Side-chain swaps in an antibody Fv directed at the DNA polymerase III delta subunit

The target is the DNA polymerase III delta subunit from Bacteroidota, possibly a single domain of it: MDEVKQLVTDIKQKKLKPIYFLMGEEPYYIDKISNFIEDTVLSEEERGFNQMVLYGRDITIDDIVSNAKRYPMMAEYQVVIVKEAQDLSRTIEKLAVYADHPQPTTILVVNYKYKKIDKRKALYKALKNNGVVYESKKLYENK

The starting Fv, with heavy chain (HC) and light chain (LC) each numbered sequentially, is: VH: EVQLVESGGGLVQPGGSLRLSCAASGFTFNIYLMHWVRQAPGKGLEWVASINSRRGYTYYADSVKGRFTISADTSKNTAYLQMNSLRAEDTAVYYCARWSAKDSTFYWGQGTLVTVSS VL: DIQMTQSPSSLSASVGDRVTITCRASQSINKFLAWYQQKPGKAPKLLIYSTSILGSGVPSRFSGSRSGTDFTLTISSLQPEDFATYYCQQLFGFPLTFGQGTKVEIK

Computed backbone of the complex, before any changes:
Amino acid sequence: MDEVKQLVTDIKQKKLKPIYFLMGEEPYYIDKISNFIEDTVLSEEERGFNQMVLYGRDITIDDIVSNAKRYPMMAEYQVVIVKEAQDLSRTIEKLAVYADHPQPTTILVVNYKYKKIDKRKALYKALKNNGVVYESKKLYENK
Amino acid sequence: EVQLVESGGGLVQPGGSLRLSCAASGFTFNIYLMHWVRQAPGKGLEWVASINSRRGYTYYADSVKGRFTISADTSKNTAYLQMNSLRAEDTAVYYCARWSAKDSTFYWGQGTLVTVSS
Amino acid sequence: DIQMTQSPSSLSASVGDRVTITCRASQSINKFLAWYQQKPGKAPKLLIYSTSILGSGVPSRFSGSRSGTDFTLTISSLQPEDFATYYCQQLFGFPLTFGQGTKVEIK
Repeated sequence: MDEVKQLVTDIKQKKLKPIYFLMGEEPYYIDKISNFIEDTVLSEEERGFNQMVLYGRDITIDDIVSNAKRYPMMAEYQVVIVKEAQDLSRTIEKLAVYADHPQPTTILVVNYKYKKIDKRKALYKALKNNGVVYESKKLYENK
Repeated sequence: EVQLVESGGGLVQPGGSLRLSCAASGFTFNIYLMHWVRQAPGKGLEWVASINSRRGYTYYADSVKGRFTISADTSKNTAYLQMNSLRAEDTAVYYCARWSAKDSTFYWGQGTLVTVSS
Repeated sequence: DIQMTQSPSSLSASVGDRVTITCRASQSINKFLAWYQQKPGKAPKLLIYSTSILGSGVPSRFSGSRSGTDFTLTISSLQPEDFATYYCQQLFGFPLTFGQGTKVEIK
């Protein structure tokens, strides 16, 4: 909760990172952060040329990279949101090359629900260096 | 009321230079993204150059790289296209254009004719 | 570079006809395509941006759609004032390429 509040505060203050990798078993906070970015980073009028939503089952990692490298046309940033990115779990580690040198004018949001990436591999390290990695865990009552 | 007015076109010999201006009037918005688009007589539209004056980024068509320079003076609400080493194939009407996110439209000037001929 | 292949190069139609014009992109450009109308001696006028969103003041008889990399401009009932040349332009990436244009003539 405090981590989510801090992320939302940073985004409101235009303290933006080039990548938000949102993973974990609880989709609620993944959706909350992703929807906040989708609704607030660009004005409604800017979204027409500068915001896109991609779905993991319809694309490859190369498609994500190609779209993420695009420059914004009528805004300071473009926003690329990948929904259902867990459908790319077999190839997700290929994103590491982009994550090491992300496009500074792109805000890439990756919704990686129900799964997490390996913290020992290159992708996790690149995301920690250049972006945000958020793990949304389920909370259970103590018995 | 936003208007864009191009000026500086005319007749020039090959190898010569011209400077085009695109003045915006009706100071209801700041110029951040400006485009130059040209149209040769009887031909289609060709993008030439763009500038993001707030971030300082410039972009050029391959056909004009190294010869043309786009710039902007936000205090005068004016964009410029410096055209050097002009060639016959640069003959065209040159339009400036600006996307307005607020108004959800492109504003275009009326165009200025550049003729490159001996 | 992204090529925009526009077809047909010209067409003739009667007032009241439904007219379609197609642009095909050489690669994915997502939704980032605009349509312009240009009358002789005038600057282009934006009709449609982001594939399907009408520009300010554009009549509702104009519409746009997409199937993959194929984009369509439709005029549902052609009017005498729609005599013009129409261009598509991709706004996905530099260079910001235009289609070759389609001249629409009214019979």

All structures here are models, and every effect on binding is predicted from them rather than measured.

(1) The first variant swaps R to Y at HC position 55 and L to F at LC position 96. HC R55, in CDR-H2, forms a salt bridge with target E76, while LC L96, in CDR-L3, rests against target M73. The result is a large predicted loss, and the starting Fv remains the working design. No reliable binding pose emerges. Either the missing charge or a bulkier ring beside M73 could be responsible.

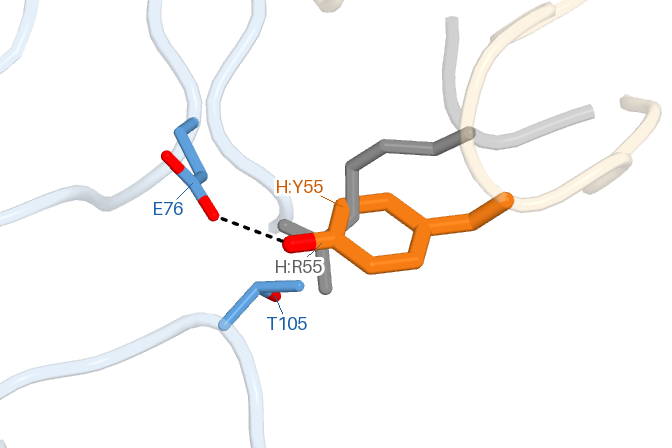
The HC R55Y swap near target E76 and T105, with the old side chain in gray, the new one in orange and target residues in blue. Each close-up shows one of several predicted models, with close polar atoms joined by dashes; the description keeps to bonds found in a majority of the models.

(2) Two LC swaps follow, S to D at position 52 and L to F at position 91. LC S52, in CDR-L2, has no consistent target contact, whereas LC L91, in CDR-L3, packs against target F49 and hydrogen-bonds through its backbone to target R70. Predicted affinity rises, and both swaps enter the working design. LC D52 is equally detached, and LC F91 keeps the leucine's contacts. A ring may fit F49 better, although the pair does not isolate that effect.

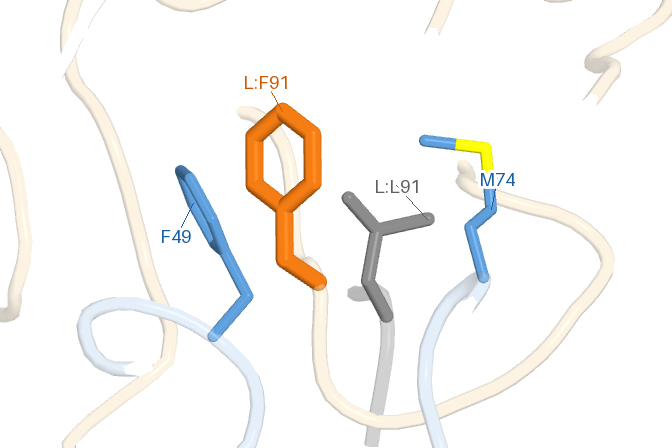
The LC L91F swap with target F49 and M74.

(3) In CDR-H3, this variant swaps A to S at HC position 101 and F to A at HC position 106. HC A101 lies against target E44 and E45, with a backbone hydrogen bond to E45, and HC F106 meets target F49. The pair is predicted to impair binding severely and is dropped. HC S101 only grazes target E44 and G48, and HC A106 has no lasting contact. The loop seems to lose both its seat beside the glutamates and its aromatic cover for F49.

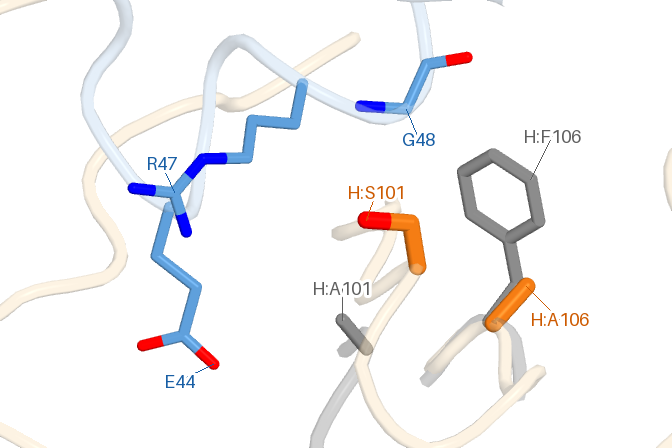
HC A101S and F106A with target E44, R47 and G48, the earlier binder superposed on the variant's pose.

(4) The swap of R to Y at HC position 55 returns, now with D to T at HC position 103. In the working design, HC R55 makes its salt bridge with target E46, and HC D103, in CDR-H3, has no regular partner. Predicted affinity falls, so neither swap is kept. HC Y55 merely brushes target E76, and HC T103 also stays clear of the target. The lost ion pair is the likelier cause, since a neutral tyrosine cannot balance a carboxylate.

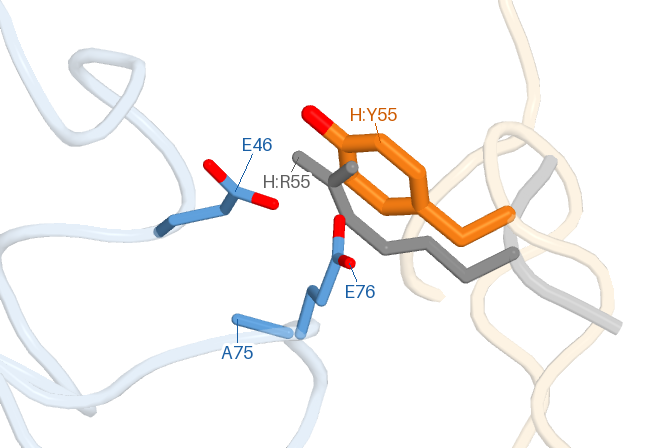
The HC R55Y swap with target E46, A75 and E76.

(5) Here the swaps are I to K at LC position 53 and G to S at LC position 93. LC I53, in CDR-L2, makes no sustained contact, and LC G93, in CDR-L3, skims target M73. Predicted binding is essentially unchanged, and the working design stands. The lysine finds no partner, and the serine skims M73 as the glycine does. Both positions appear peripheral enough to tolerate these side chains.

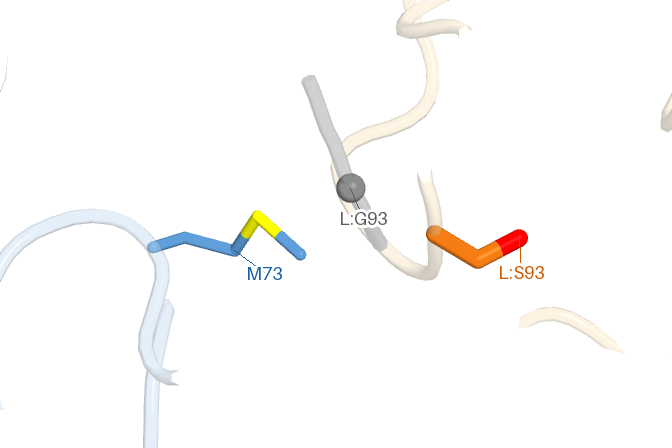
The LC G93S swap beside target M73.

(6) This variant combines N to G at HC position 52 with F to N at LC position 94. HC N52, in CDR-H2, lies against target M74 and hydrogen-bonds to its backbone, while LC F94, in CDR-L3, covers target M73. A predicted loss follows, and the pair is set aside. Neither replacement holds a target contact. Glycine has no side chain to offer a hydrogen bond, and asparagine is a poor partner for methionine, so each swap may loosen the hold on this target loop.

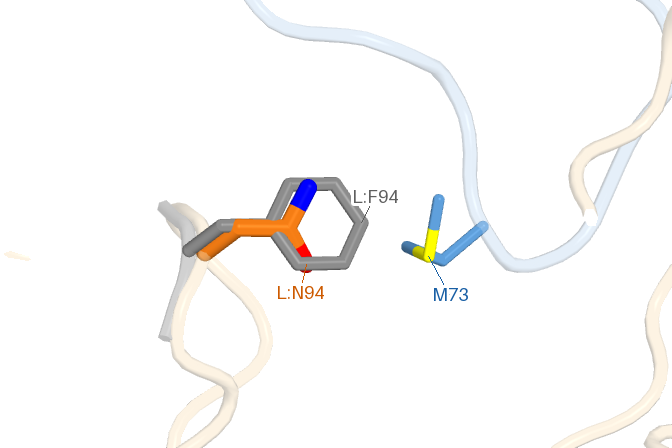
LC F94N beside target M73, with the earlier binder superposed on the variant's pose.

(7) Next come N to I at HC position 52 and F to N at LC position 32. HC N52 again starts from its bond to the target M74 backbone, and LC F32, in CDR-L1, spans target F49, M52 and R70. Predicted affinity falls sharply, leaving the working design in place. The variant cannot be positioned with confidence. Isoleucine lacks the amide's hydrogen-bonding ability, and asparagine lacks the ring's broad nonpolar face, so either could undermine the fit.

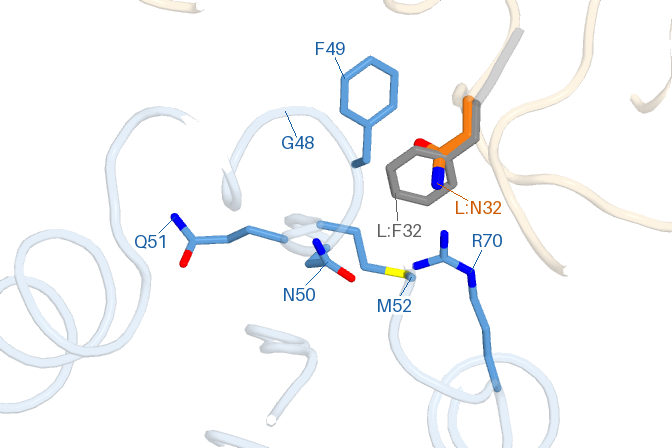
LC F32N with target G48, F49, M52 and R70, the variant superposed on the earlier design's pose.

(8) The swap of R to G at HC position 55 is paired with a reversion, F to L at LC position 91. HC R55 ion-pairs with target E46, and LC F91 contacts target F49 and the R70 residue, the latter through its own backbone. The predicted loss is large, and the variant is discarded. HC G55 loses touch with the target, while LC L91 retains both partners. The missing salt bridge is the visible difference, though the smaller leucine may also contribute.

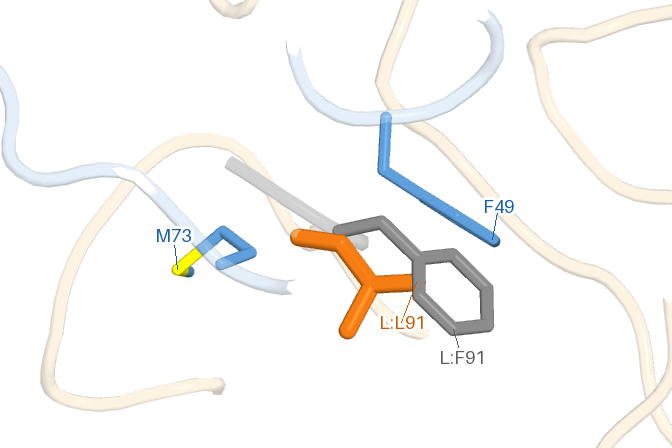
The LC F91L swap with target F49 and M73.

(9) This variant swaps A to L at HC position 101 and S to D at LC position 50. HC A101 sits against target E44 and E45, and LC S50, in CDR-L2, lightly touches target G48. The combination is predicted to impair binding and is not retained. HC L101 still packs against E45 but loses E44 and the backbone hydrogen bond, while LC D50 remains in slight contact with G48. Leucine may hold the loop too far out, and an added carboxylate may be unwelcome near this acidic stretch.

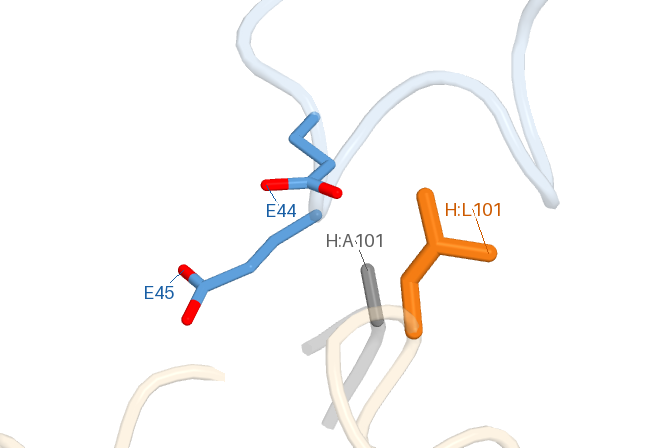
The HC A101L swap with target E44 and E45.

(10) The swaps here are R to F at HC position 55 and F to A at LC position 91. They replace the salt-bridge partner of target E46 and a ring lying against target F49. Predicted affinity falls steeply, and the working design is unchanged. The model settles on no dependable pose. Phenylalanine cannot pair with an acid, and alanine probably leaves a gap beside F49, but their shares cannot be separated.

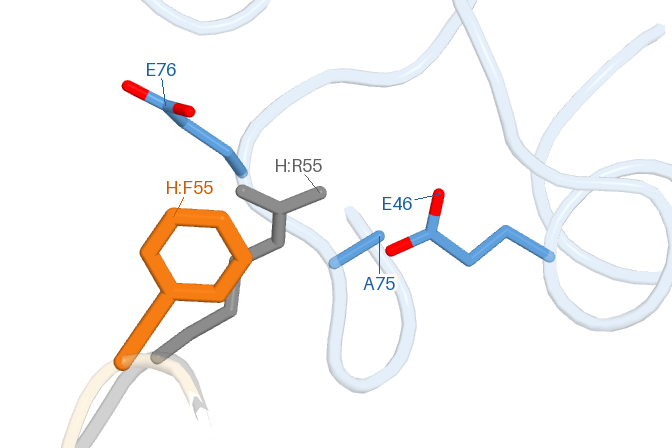
HC R55F with target E46, A75 and E76, the variant superposed on the earlier design's pose.

(11) Within CDR-H3, the variant swaps W to H at HC position 99 and A to K at HC position 101. HC W99 packs against target E45 and F49, and HC A101 nestles against E44 and E45. The outcome is a predicted loss, so both originals stay. HC H99 reaches only F49, and HC K101 scarcely meets the glutamates, forming no salt bridge. Histidine offers less surface than tryptophan, and close fit may matter more than opposite charge at HC position 101.

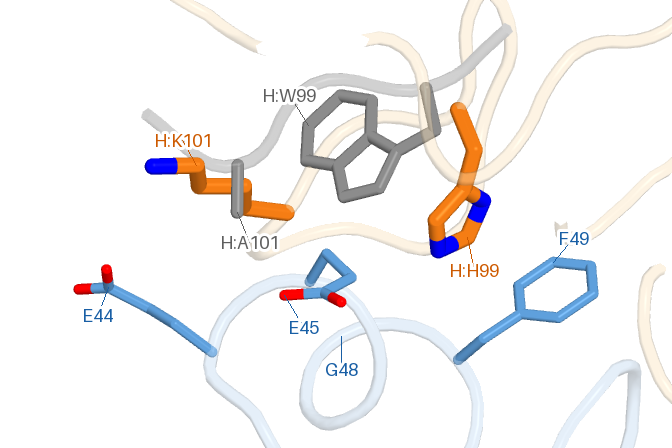
The HC W99H and A101K swaps with target E44, E45, G48 and F49.

(12) This variant swaps N to D at LC position 30 and L to T at LC position 96. LC N30, in CDR-L1, hydrogen-bonds to target N67, and LC L96 now just reaches target M73. The pair is predicted to impair binding greatly and is rejected. The pose shifts, leaving LC D30 with only a glancing contact to target M52, while LC T96 packs against M73. Elsewhere, HC R55 packs against and hydrogen-bonds to target Y77, and HC Y57 meets target T105. These additions evidently do not compensate. Aspartate cannot donate a hydrogen bond as asparagine can, which may explain the release of N67.

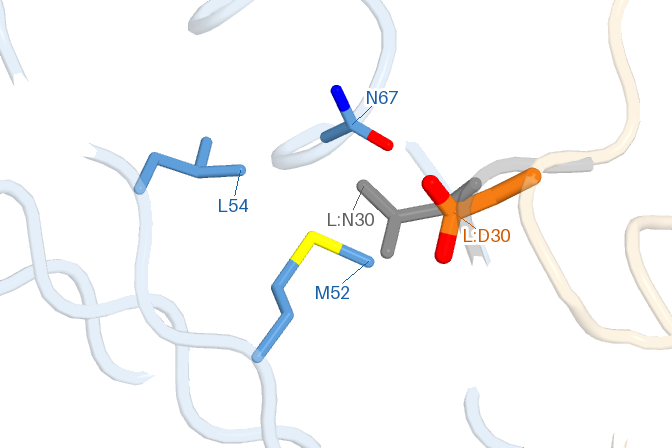
The LC N30D swap with target M52, L54 and N67.

(13) Now R to F at HC position 55 accompanies F to L at LC position 91, replacing the residues that face target E46 and F49, respectively. A large predicted loss results, and neither swap is carried forward. HC F55 makes only faint contact with target E76, while LC L91 keeps the F49 packing and the backbone bond to target R70. The loss exceeds that of variant 4, which also places a ring at HC position 55 but retains LC F91. This hints at a preference for LC F91, although the variants differ in other ways.

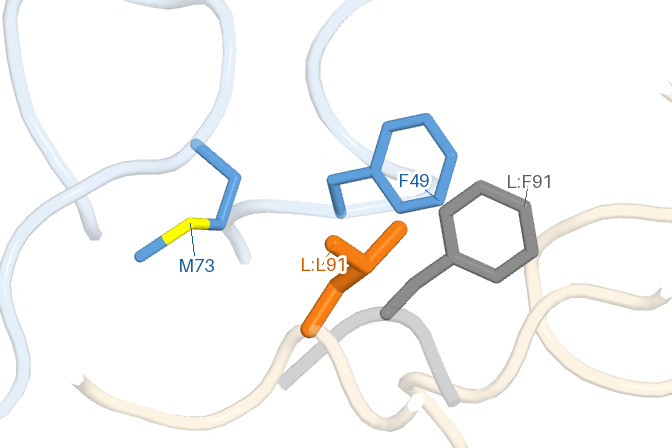
LC F91L shown against target F49 and M73.

(14) The next swaps are S to R at HC position 100 and F to S at LC position 32. HC S100, in CDR-H3, sits at the edge of target E45, and LC F32 covers target F49, M52 and R70. Predicted affinity falls markedly, and the working design is retained. No credible pose is found. As in variant 7, a small polar residue replaces LC F32, suggesting that the ring is an anchor, though the long arginine could also crowd the interface.

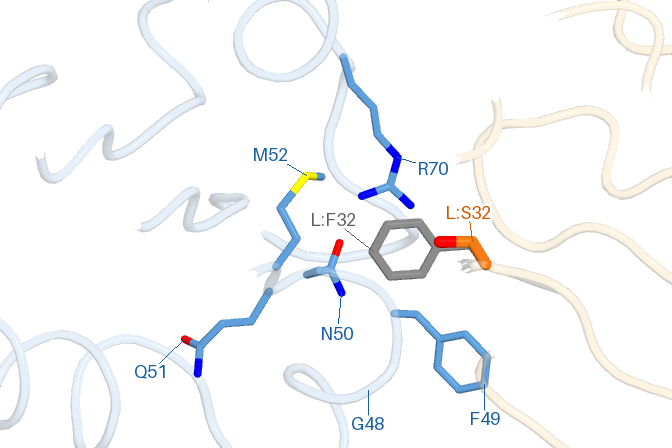
LC F32S with target G48, F49, M52 and R70, the variant superposed on the earlier design's pose.

(15) This variant joins N to T at HC position 52 with F to I at LC position 92. HC N52 binds the target M74 backbone, while LC F92, in CDR-L3, lies along target R70 and makes a backbone hydrogen bond to it. Both swaps are abandoned after a large predicted loss. The placement of the Fv becomes uncertain. Threonine may be too short to reproduce the asparagine's bond, and branched isoleucine lacks a flat face to lay against arginine.

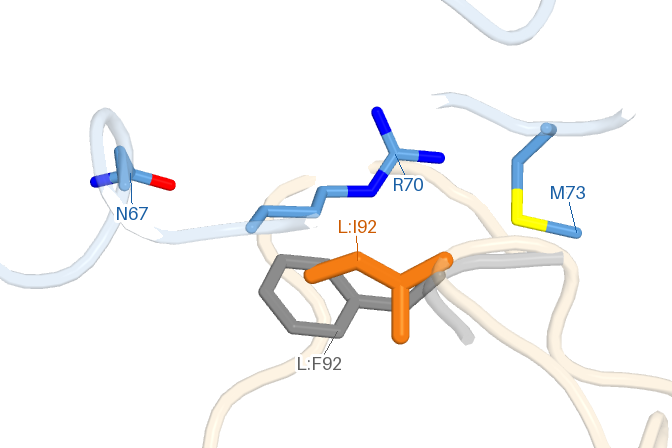
LC F92I with target N67, R70 and M73, the variant superposed on the earlier design's pose.

(16) Here L to G at HC position 33 is combined with D to T at HC position 103. HC L33, in CDR-H1, packs against target M74, and HC D103 has no steady partner. The result is a large predicted gain, and this variant becomes the working design. HC G33 hardly meets M74, and HC T103 remains out of contact. However, LC F91 now packs against M74, HC N52 adds a hydrogen bond to the target P72 backbone, and the HC R54 backbone bonds to target E76. Removing the leucine plausibly lets the target loop settle deeper. Removing an aspartate may also help against an acidic surface, and neither swap is tested alone.

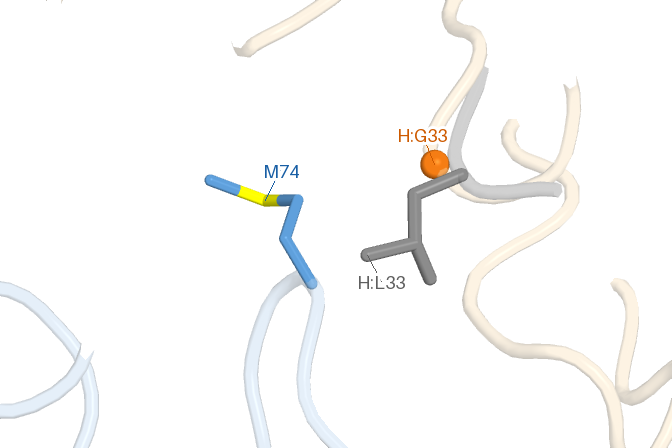
HC L33G beside target M74, with the earlier binder superposed on the variant's pose.

Variant 16 is the best design overall. It carries HC L33G and D103T with LC S52D and L91F, has a confidently modelled interface, and shows a large predicted gain over the start.

Its sequence is: VH: EVQLVESGGGLVQPGGSLRLSCAASGFTFNIYGMHWVRQAPGKGLEWVASINSRRGYTYYADSVKGRFTISADTSKNTAYLQMNSLRAEDTAVYYCARWSAKTSTFYWGQGTLVTVSS VL: DIQMTQSPSSLSASVGDRVTITCRASQSINKFLAWYQQKPGKAPKLLIYSTDILGSGVPSRFSGSRSGTDFTLTISSLQPEDFATYYCQQFFGFPLTFGQGTKVEIK

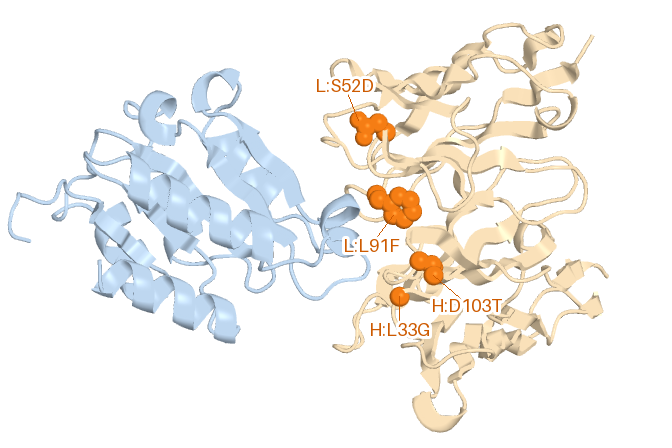
The final complex, with the target in pale blue, the binder in pale orange and side chains that differ from the start as orange spheres.

The predictions favor a binder that surrounds the target's helical F49 and its R70 to M74 loop with large nonpolar side chains. LC F32 spans target G48, F49, M52 and R70, HC W99 and LC F91 share F49 and M74, and LC F92 lies against N67 and R70. LC F94 and L96 cover target M73, while LC Y49 meets G48 and F49, and HC Y59 meets Y71. Beside M74, the favored design leaves room with glycine at HC position 33.

The favored polar contacts rely heavily on backbone groups. HC N52 bonds to the main chain of target P72 and M74, and LC K31 and S50 to that of Q51 and G48. The backbones of LC F91 and F92 hold target R70, and that of HC R54 holds E76. Arginine at HC position 55, alanine at HC position 101 and asparagine at LC position 30 are also worth keeping, since every variant replacing one shows a predicted loss, although the HC R55 salt bridge is not among the final design's main contacts.

The models disfavor shrinking the interface aromatics, making them polar, or replacing HC N52. Because every swap is made in a pair, these preferences are firmest where different pairings agree, as at HC positions 52, 55 and 101 and LC position 32.